# Reading a nanobody interface on usherin

A phenylalanine sits on a strand of a fibronectin type-III domain from human usherin, offering a flat, oily surface two residues along from a charged glutamate. That domain was the target for the nanobody variants below. Nothing was measured in a lab: every structure and outcome was computed.

Target sequence: PEGIPSPELFSDTPTSVIISWQPPTHPNGLVENFTIERRVKGKEEVTTLVTLPRSHSMRFIDKTSALSPWTKYEYRVLMSTLHGGTNSSAWVEVTTRPS

Starting binder: ELQLVESGGGLVQAGGSLTVSCAASGFTGSTGFMGWSRQAPGKERELVAYITRWGRADYEDTVKGRFTISRDNAKNTLYLQMNSLKPEDTAMYYCARGGGGSGNYYYWGQGTQVTVSG

Predicted complex (target, then binder):
């Protein structure tokens, strides 16, 4: 299976991040769901934000109270298929807007 | 110098149409996220419409079917065509753009006011 394209990230406010992604061009099976994960840059702890059905708009807005202004976070998208296998994108860095 | 300049705002009657524009200058490299946010008095800024780096347009539910986002890469200009405007669309409209690539700092314009009466 090919790697998943990295998500596009945008900090709309100092405490929110918009995550947009795209399915792989040649999936090895039908995509069942997408999972969004976050971590603070430089830390190993990973937070699972949401698991979304395949019919979702491929967009998620992270507005959790855990986000701080002017702080580096990393996000990735995982895709699961009906016949097995969960694949993930690379981690992508975003810095939240300053307050 | 990186700049985003919005224009085209104004006063329109409910049910009317308006197009706002965002001219970008000084940006190099790949086009990243580009979009429009708005902020009504006393409310938080909310994303209205955006185009991903892959060209997919996406819209906030309350504007779907009424607003159309587009961009002209040759002119480095982003547009928002707003039809069937309602008083609740009254807001300052801001253009936003990522710096390209891995999501470092993001850039905003000064905004253009759209006021829908009636």
């Amino acid at each position: 299976p090919e790697g998943i394209p990295s998500p596009e990230l945008f900090s709309d406010t100092p405490t929110s991040v918009i995550i947009s992604w795209q399915p792989p061009t040649h999936p090895n099976g039908l995509v069942e769901n997408f999972t969004i994960e976050r971590r603070v840059k430089g830390k190993e702890e990973v937070t699972t934000l949401v698991t979304l059905p395949r019919s979702h708009s491929m967009r998620f807005i992270d507005k959790t109270s855990a986000l701080s202004p002017w702080t580096k976070y990393e996000y990735r998208v995982l895709m699961s298929t009906l016949h097995g296998g969960t694949n993930s994108s690379a981690w992508v860095e975003v810095t939240t807007r300053p307050s | 110098e990186l700049q985003l300049v919005e224009s085209g705002g104004g006063l329109v009657q409910a049910g009317g149409s308006l197009t706002v524009s965002c001219a970008a200058s000084g940006f190099t490299g790949s086009t990243g996220f580009m979009g429009w946010s708005r902020q009504a008095p006393g409310k938080e800024r909310e994303l209205v419409a955006y185009i991903t780096r892959w060209g997919r347009a996406d819209y906030e539910d309350t504007v779907k079917g009424r607003f159309t986002i587009s961009r002209d890469n040759a002119k480095n200009t982003l547009y928002l065509q707003m039809n069937s405007l309602k008083p609740e669309d009254t807001a300052m409209y801001y253009c936003a753009r990522g710096g390209g690539g891995s999501g470092n700092y993001y850039y905003w314009g000064q905004g253009t006011q759209v006021t829908v009466s009636g």

In the starting model, binder F33 in CDR1, the first binding loop, lay against target E8 and F10. CDR2 reached target S6 to E8, S20 to Q22, M58 and R59, while CDR3 and the framework also met target F10. Each variant edited the baseline, meaning the best binder so far, and was compared with it.

## 1. W54H + N104H

Binder W54 in CDR2 rested against target P7, E8, S20, W21 and Q22, while binder N104 in CDR3 grazed target E93 and T95. The predicted effect was a large impairment, with no reliable placement of the binder. Histidine may have been too small to replace tryptophan, although either edit could have been responsible.

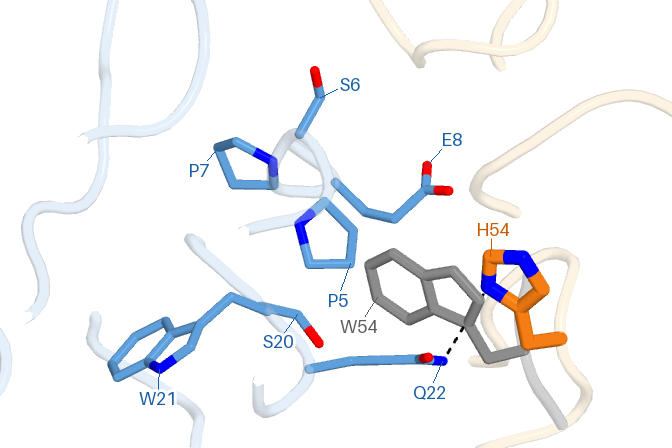
W54H near target P7, E8, W21 and Q22, with the old side chain gray, the new one orange and target residues blue. Each close-up shows one of several predicted models, with close polar atoms joined by dashes; the text goes by what most predictions agree on, which may be fewer bonds.

## 2. G98L

Binder G98 in CDR3 had no consistent contact with the target. The G98L variant showed reduced predicted binding, and its position was uncertain. Glycine permits backbone shapes that leucine disfavors, so the loop may have lost a useful conformation.

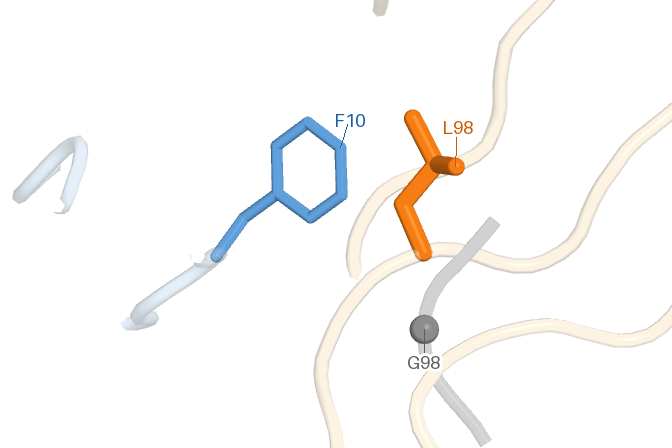
G98L beside target F10.

## 3. G29L + G98L

Neither binder G29 in CDR1 nor G98 in CDR3 steadily touched the target. This variant was predicted to bind better and became the baseline.

Binder L98 and framework L47 now leaned on target F10, and salt bridges joined binder R53 to target E8 and binder D58 to target R59. Leucine suits an aromatic surface, yet G98L alone had hurt, so G29L made the difference in this pairing. Lacking a steady contact itself, binder L29 perhaps acted through loop shape.

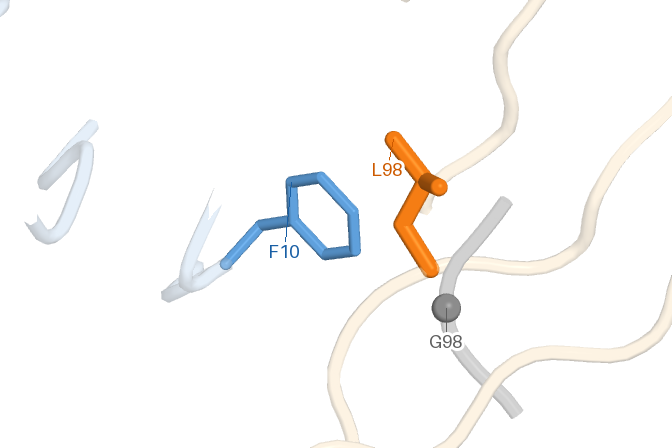
G98L, one of the paired edits, beside target F10.

## 4. T52Y + S102E

Binder T52 in CDR2 brushed target E8 and S20, and binder S102 in CDR3 brushed target K72 and E93. The pair was predicted to be a major setback, leaving no dependable bound arrangement. Tyrosine may have crowded CDR2, or glutamate may have been repelled by target E93.

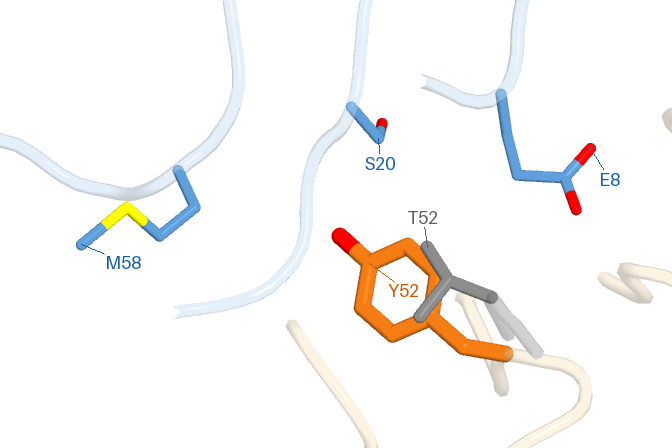
T52Y near target E8, S20 and M58.

## 5. A57I + Y106Q

Binder A57 in CDR2 had no stable target partner, whereas binder Y106 in CDR3 lay on target F10. The computed effect was an improvement, and both edits were carried forward.

Neither new side chain held a steady contact. Instead, binder Y105 met target F10 and binder Y50 hydrogen-bonded to target S20, while binder R56 lost its bonds to the target backbone. The benefit may have come from neighbors resettling, and neither edit could be credited alone.

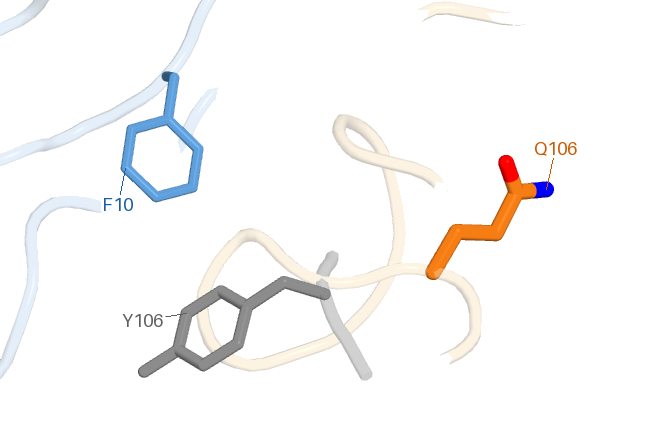
Y106Q beside target F10.

## 6. R56Q + Y105R

Binder R56 in CDR2 hydrogen-bonded to target Q22 and lay against target M58; binder Y105 in CDR3 covered target F10. The variant showed reduced binding in the prediction.

Binder Q56 bonded to target S20 and the backbone of target W21 and M58, but binder R105 found no steady partner. Losing aromatic packing may have outweighed the new hydrogen bonds, which often gain little because they replace bonds to water.

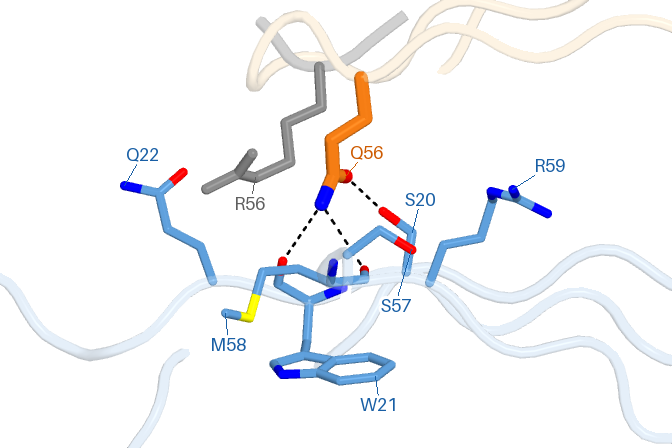
R56Q among target S20, W21, Q22 and M58.

## 7. R53N + Y105F

Binder R53 in CDR2 formed a salt bridge with target E8 and a hydrogen bond to the backbone of target S6; binder Y105 touched target F10. The variant was predicted to bind far worse.

The binder shifted, and its N53 had no steady contact, although its F105 still met target F10. Loss of arginine's reach and charge was therefore the likelier cause.

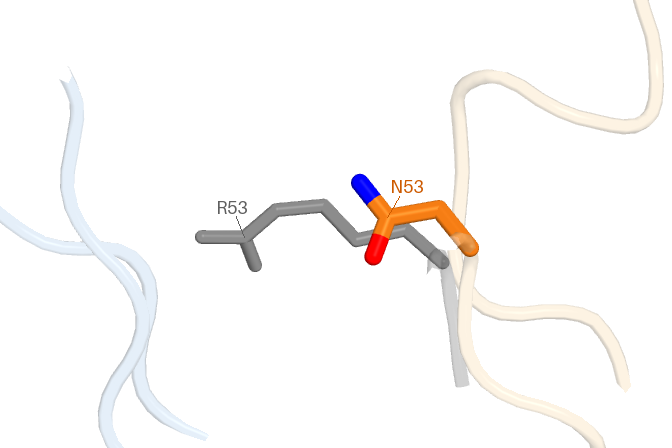
R53N, with the old binder laid onto the new pose and no target residue near enough to draw.

## 8. L98W

Binder L98 in CDR3 sat against target F10. L98W was expected to be a severe setback, and no convincing complex emerged. Both side chains are hydrophobic, so the likely problem was fitting a large, rigid ring system into space that suited leucine.

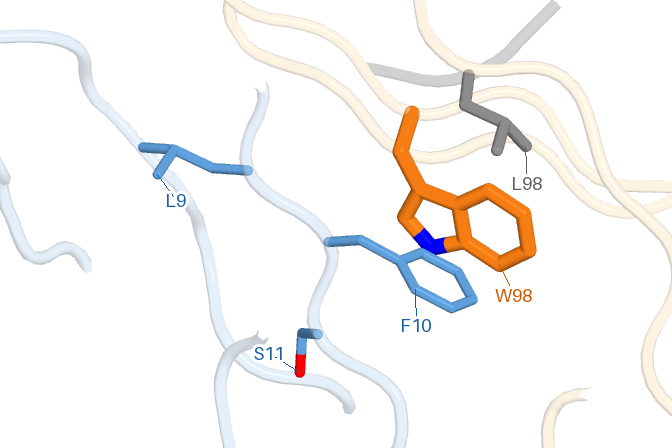
L98W near target L9, F10 and S11.

## 9. L29F + F33L

In CDR1, binder L29 made no regular target contact, while binder F33 covered target E8 and F10. The predicted effect was a wash, and the baseline stayed.

Binder L33 touched the same target residues, and binder F29 still had no steady partner. Although contacts changed elsewhere, this suggested that position 33 could manage without an aromatic ring, at least in this pairing.

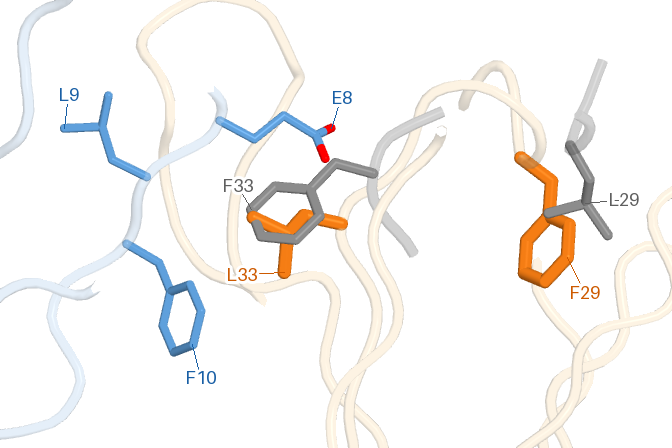
F33L and L29F with target E8, L9 and F10.

## 10. F33K + G99V

Binder F33 lay over target E8 and F10, and binder G99 in CDR3 skimmed target L9. The variant showed sharply reduced predicted binding and could not be placed reliably. Lysine might seem a partner for target E8, but its charge would suit the neighboring ring poorly. Valine could also have strained or crowded CDR3.

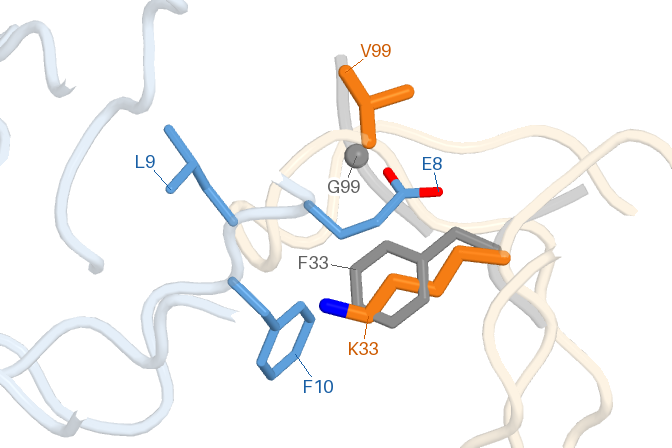
F33K and G99V near target E8, L9 and F10, with the variant laid onto the baseline pose.

## 11. W54F + R56N

Binder W54 spread across target P5, P7, E8, W21 and Q22, while binder R56 engaged target Q22 and M58. The variant was modelled as binding much worse.

In a shifted complex, binder F54 only grazed target W21 and M58, binder N56 rested on target S57, and binder F33 left target F10. The smaller side chains probably could not hold CDR2 in place.

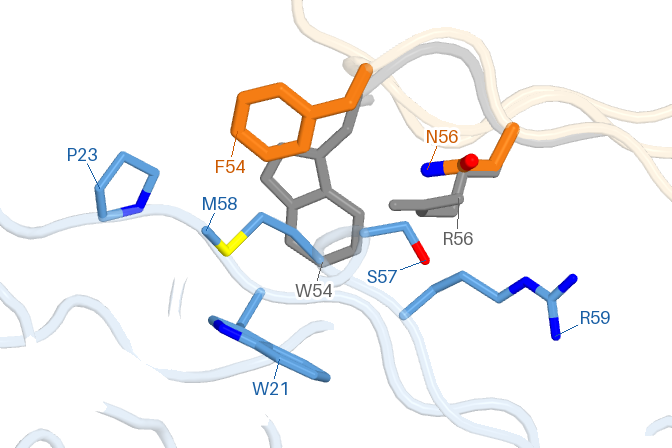
W54F and R56N near target W21, S57 and M58, with the old binder laid onto the new pose.

## 12. R53H + R56H

These CDR2 arginines reached different patches: binder R53 met target S6 and E8, and binder R56 met target Q22 and M58. The pair was predicted to be a large setback, with no trustworthy docking position. Histidine is shorter and mostly neutral, so it probably could not reproduce the salt bridge or span the same distances.

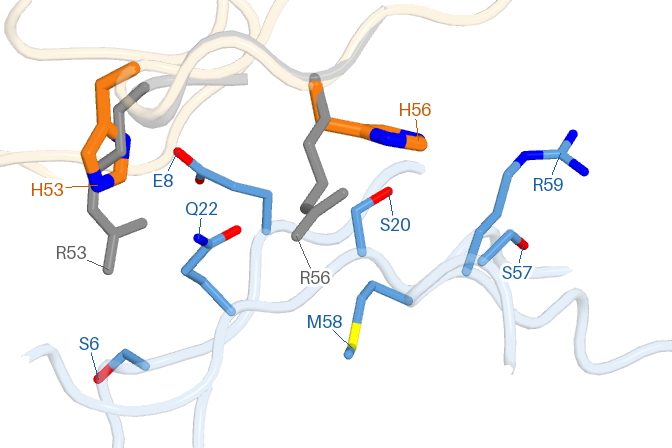
R53H and R56H near target S6, E8, Q22 and M58, with the variant laid onto the baseline pose.

## 13. R56K + G103D

Binder R56 contacted target Q22 and M58, whereas binder G103 in CDR3 had no lasting contact. The computed effect was a severe impairment, and the bound arrangement was unresolved. Lysine kept the charge but lacked arginine's flat, hydrogen-bonding tip. Alternatively, aspartate may have distorted CDR3 or been repelled by the target's acidic residues.

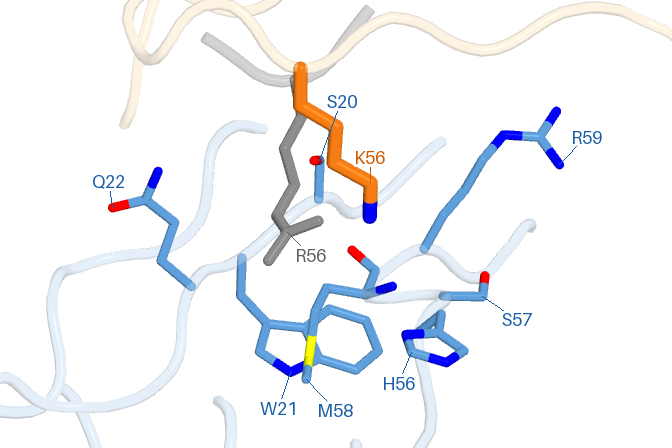
R56K near target S20, Q22, M58 and R59.

## 14. G99Y

Binder G99 in CDR3 made only glancing contact with target L9. The G99Y variant showed greatly reduced predicted binding, without a dependable placement. Together with the variant containing G99V, this suggested that the position needed glycine's small size or flexibility.

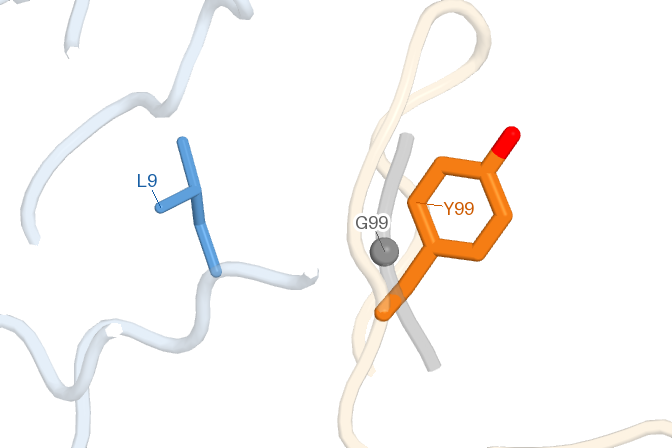
G99Y beside target L9.

## 15. S102K

Binder S102 in CDR3 had no steady target contact in this baseline. The S102K variant was predicted to bind better and became the baseline.

Binder K102 had no steady partner either. However, binder N104 left target F10 and S11 and hydrogen-bonded to the backbone of target L9 and E93, and the backbone of binder R53 bonded to target E8. Lysine may have adjusted the loop or offered longer-range attraction to acidic residues, which would also fit the result with T52Y + S102E.

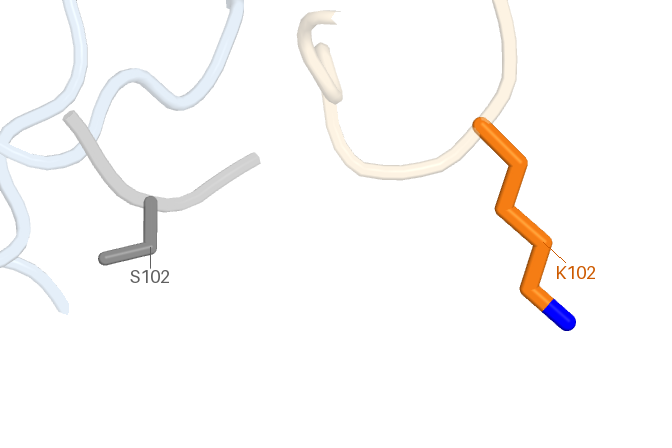
S102K, with the old binder laid onto the new pose and no target residue within drawing range.

## 16. Y50R

Binder Y50 in CDR2 rested on target I18. Y50R was expected to be a major setback, and the model offered no credible complex. Replacing an aromatic ring with a charged group probably suited the hydrophobic isoleucine poorly, and nearby target R59 may have added repulsion.

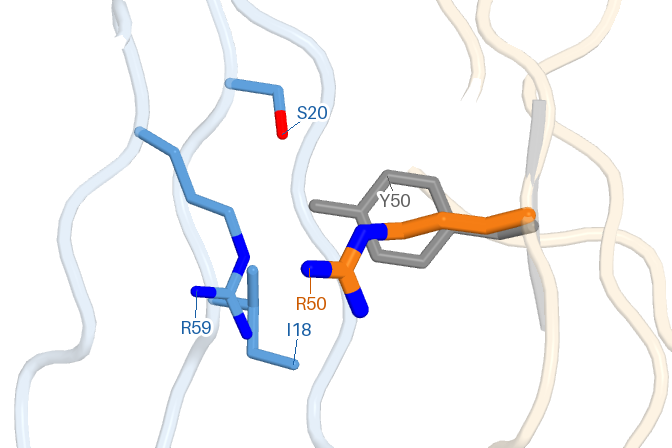
Y50R near target I18, S20 and R59.

## 17. N104H + Q106L

In CDR3, binder N104 bonded to the backbone of target L9 and E93, while binder Q106 had come to rest on target F10. The predicted effect was a large impairment.

Binder H104 merely brushed target F10 and T95, binder L106 had no steady contact, and the binder's framework W108 lost target F10. Asparagine's compact amide may have fitted the backbone better than histidine, though N104H was never tested alone.

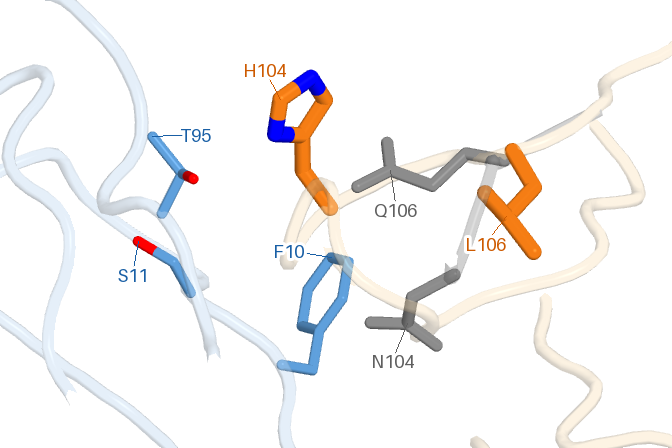
N104H and Q106L near target F10, S11 and T95, with the old binder laid onto the new pose.

## 18. W54F + R56N

This pair was now applied to the baseline carrying S102K. Binder W54 still covered target P5, P7, E8, W21 and Q22, and binder R56 still met target Q22 and M58. The variant again showed much weaker predicted binding, this time with no reliable placement. The altered CDR3 apparently could not compensate for smaller side chains in CDR2.

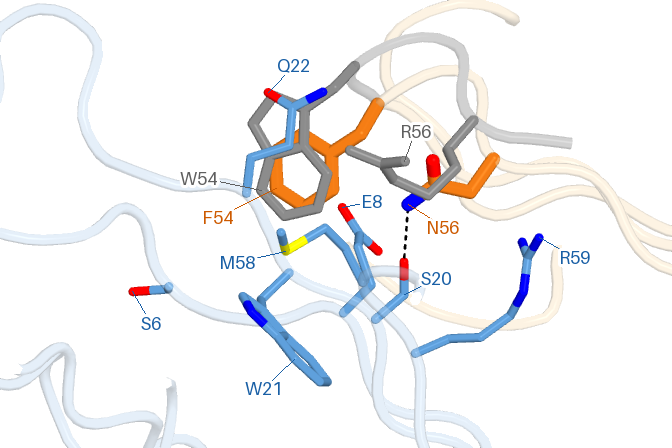
W54F and R56N near target E8, W21, Q22 and M58.

## 19. R53Y

Binder R53 held target E8 through packing, a salt bridge and a hydrogen bond from its own backbone, and also bonded to the backbone of target S6. The R53Y variant was predicted to bind far worse, and its position was uncertain. Like asparagine and histidine, tyrosine probably could not replace arginine's positive charge and hydrogen-bonding geometry.

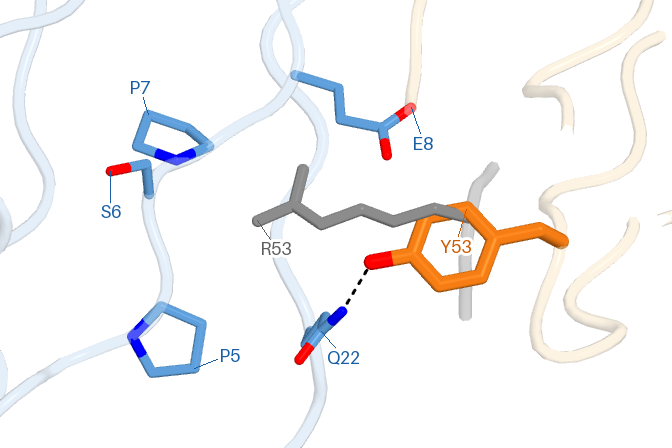
R53Y near target S6, P7 and E8.

## What the predictions favor

The best design was variant 15, carrying G29L + A57I + G98L + S102K + Y106Q. It was predicted to bind far better than the start, with moderate confidence in the modelled interface.

Final binder: ELQLVESGGGLVQAGGSLTVSCAASGFTLSTGFMGWSRQAPGKERELVAYITRWGRIDYEDTVKGRFTISRDNAKNTLYLQMNSLKPEDTAMYYCARLGGGKGNYQYWGQGTQVTVSG

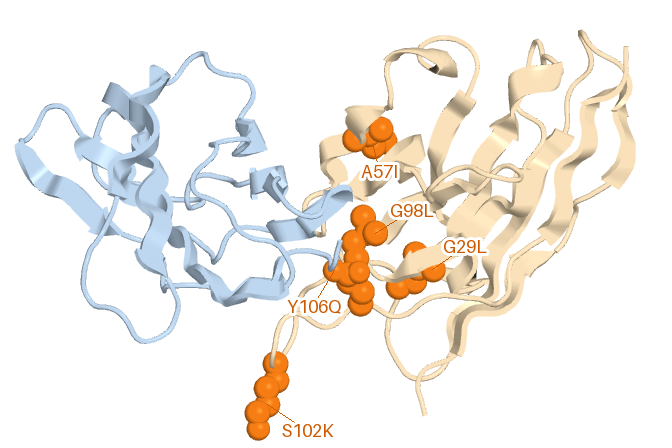
The whole final complex, with the target pale blue, the binder pale orange and side chains that differ from the start as orange spheres.

The predictions favor surrounding target F10 with well-fitted, mostly hydrophobic side chains, here binder F33, L47, L98, Q106 and W108. Leucine at binder position 98 helped only alongside G29L, and leucine at 33 was tolerated alongside L29F.

In CDR2, they favor arginine at 53 for target E8 and S6, tryptophan at 54 across target P5, P7, W21 and Q22, and tyrosine at 50 against target I18. Arginine at 56 appears suited to target Q22 and M58, though it was never edited alone. Acidic binder D58 and framework E44 paired with target R59 and R97 respectively, but neither was tested.

In CDR3, they favor glycine at 99, lysine at 102 and, less certainly, asparagine at 104 for the target backbone. They argue against extra bulk at binder positions 98 and 99, positive charge at the packing positions 50 and possibly 33, and shorter replacements for the long CDR2 side chains.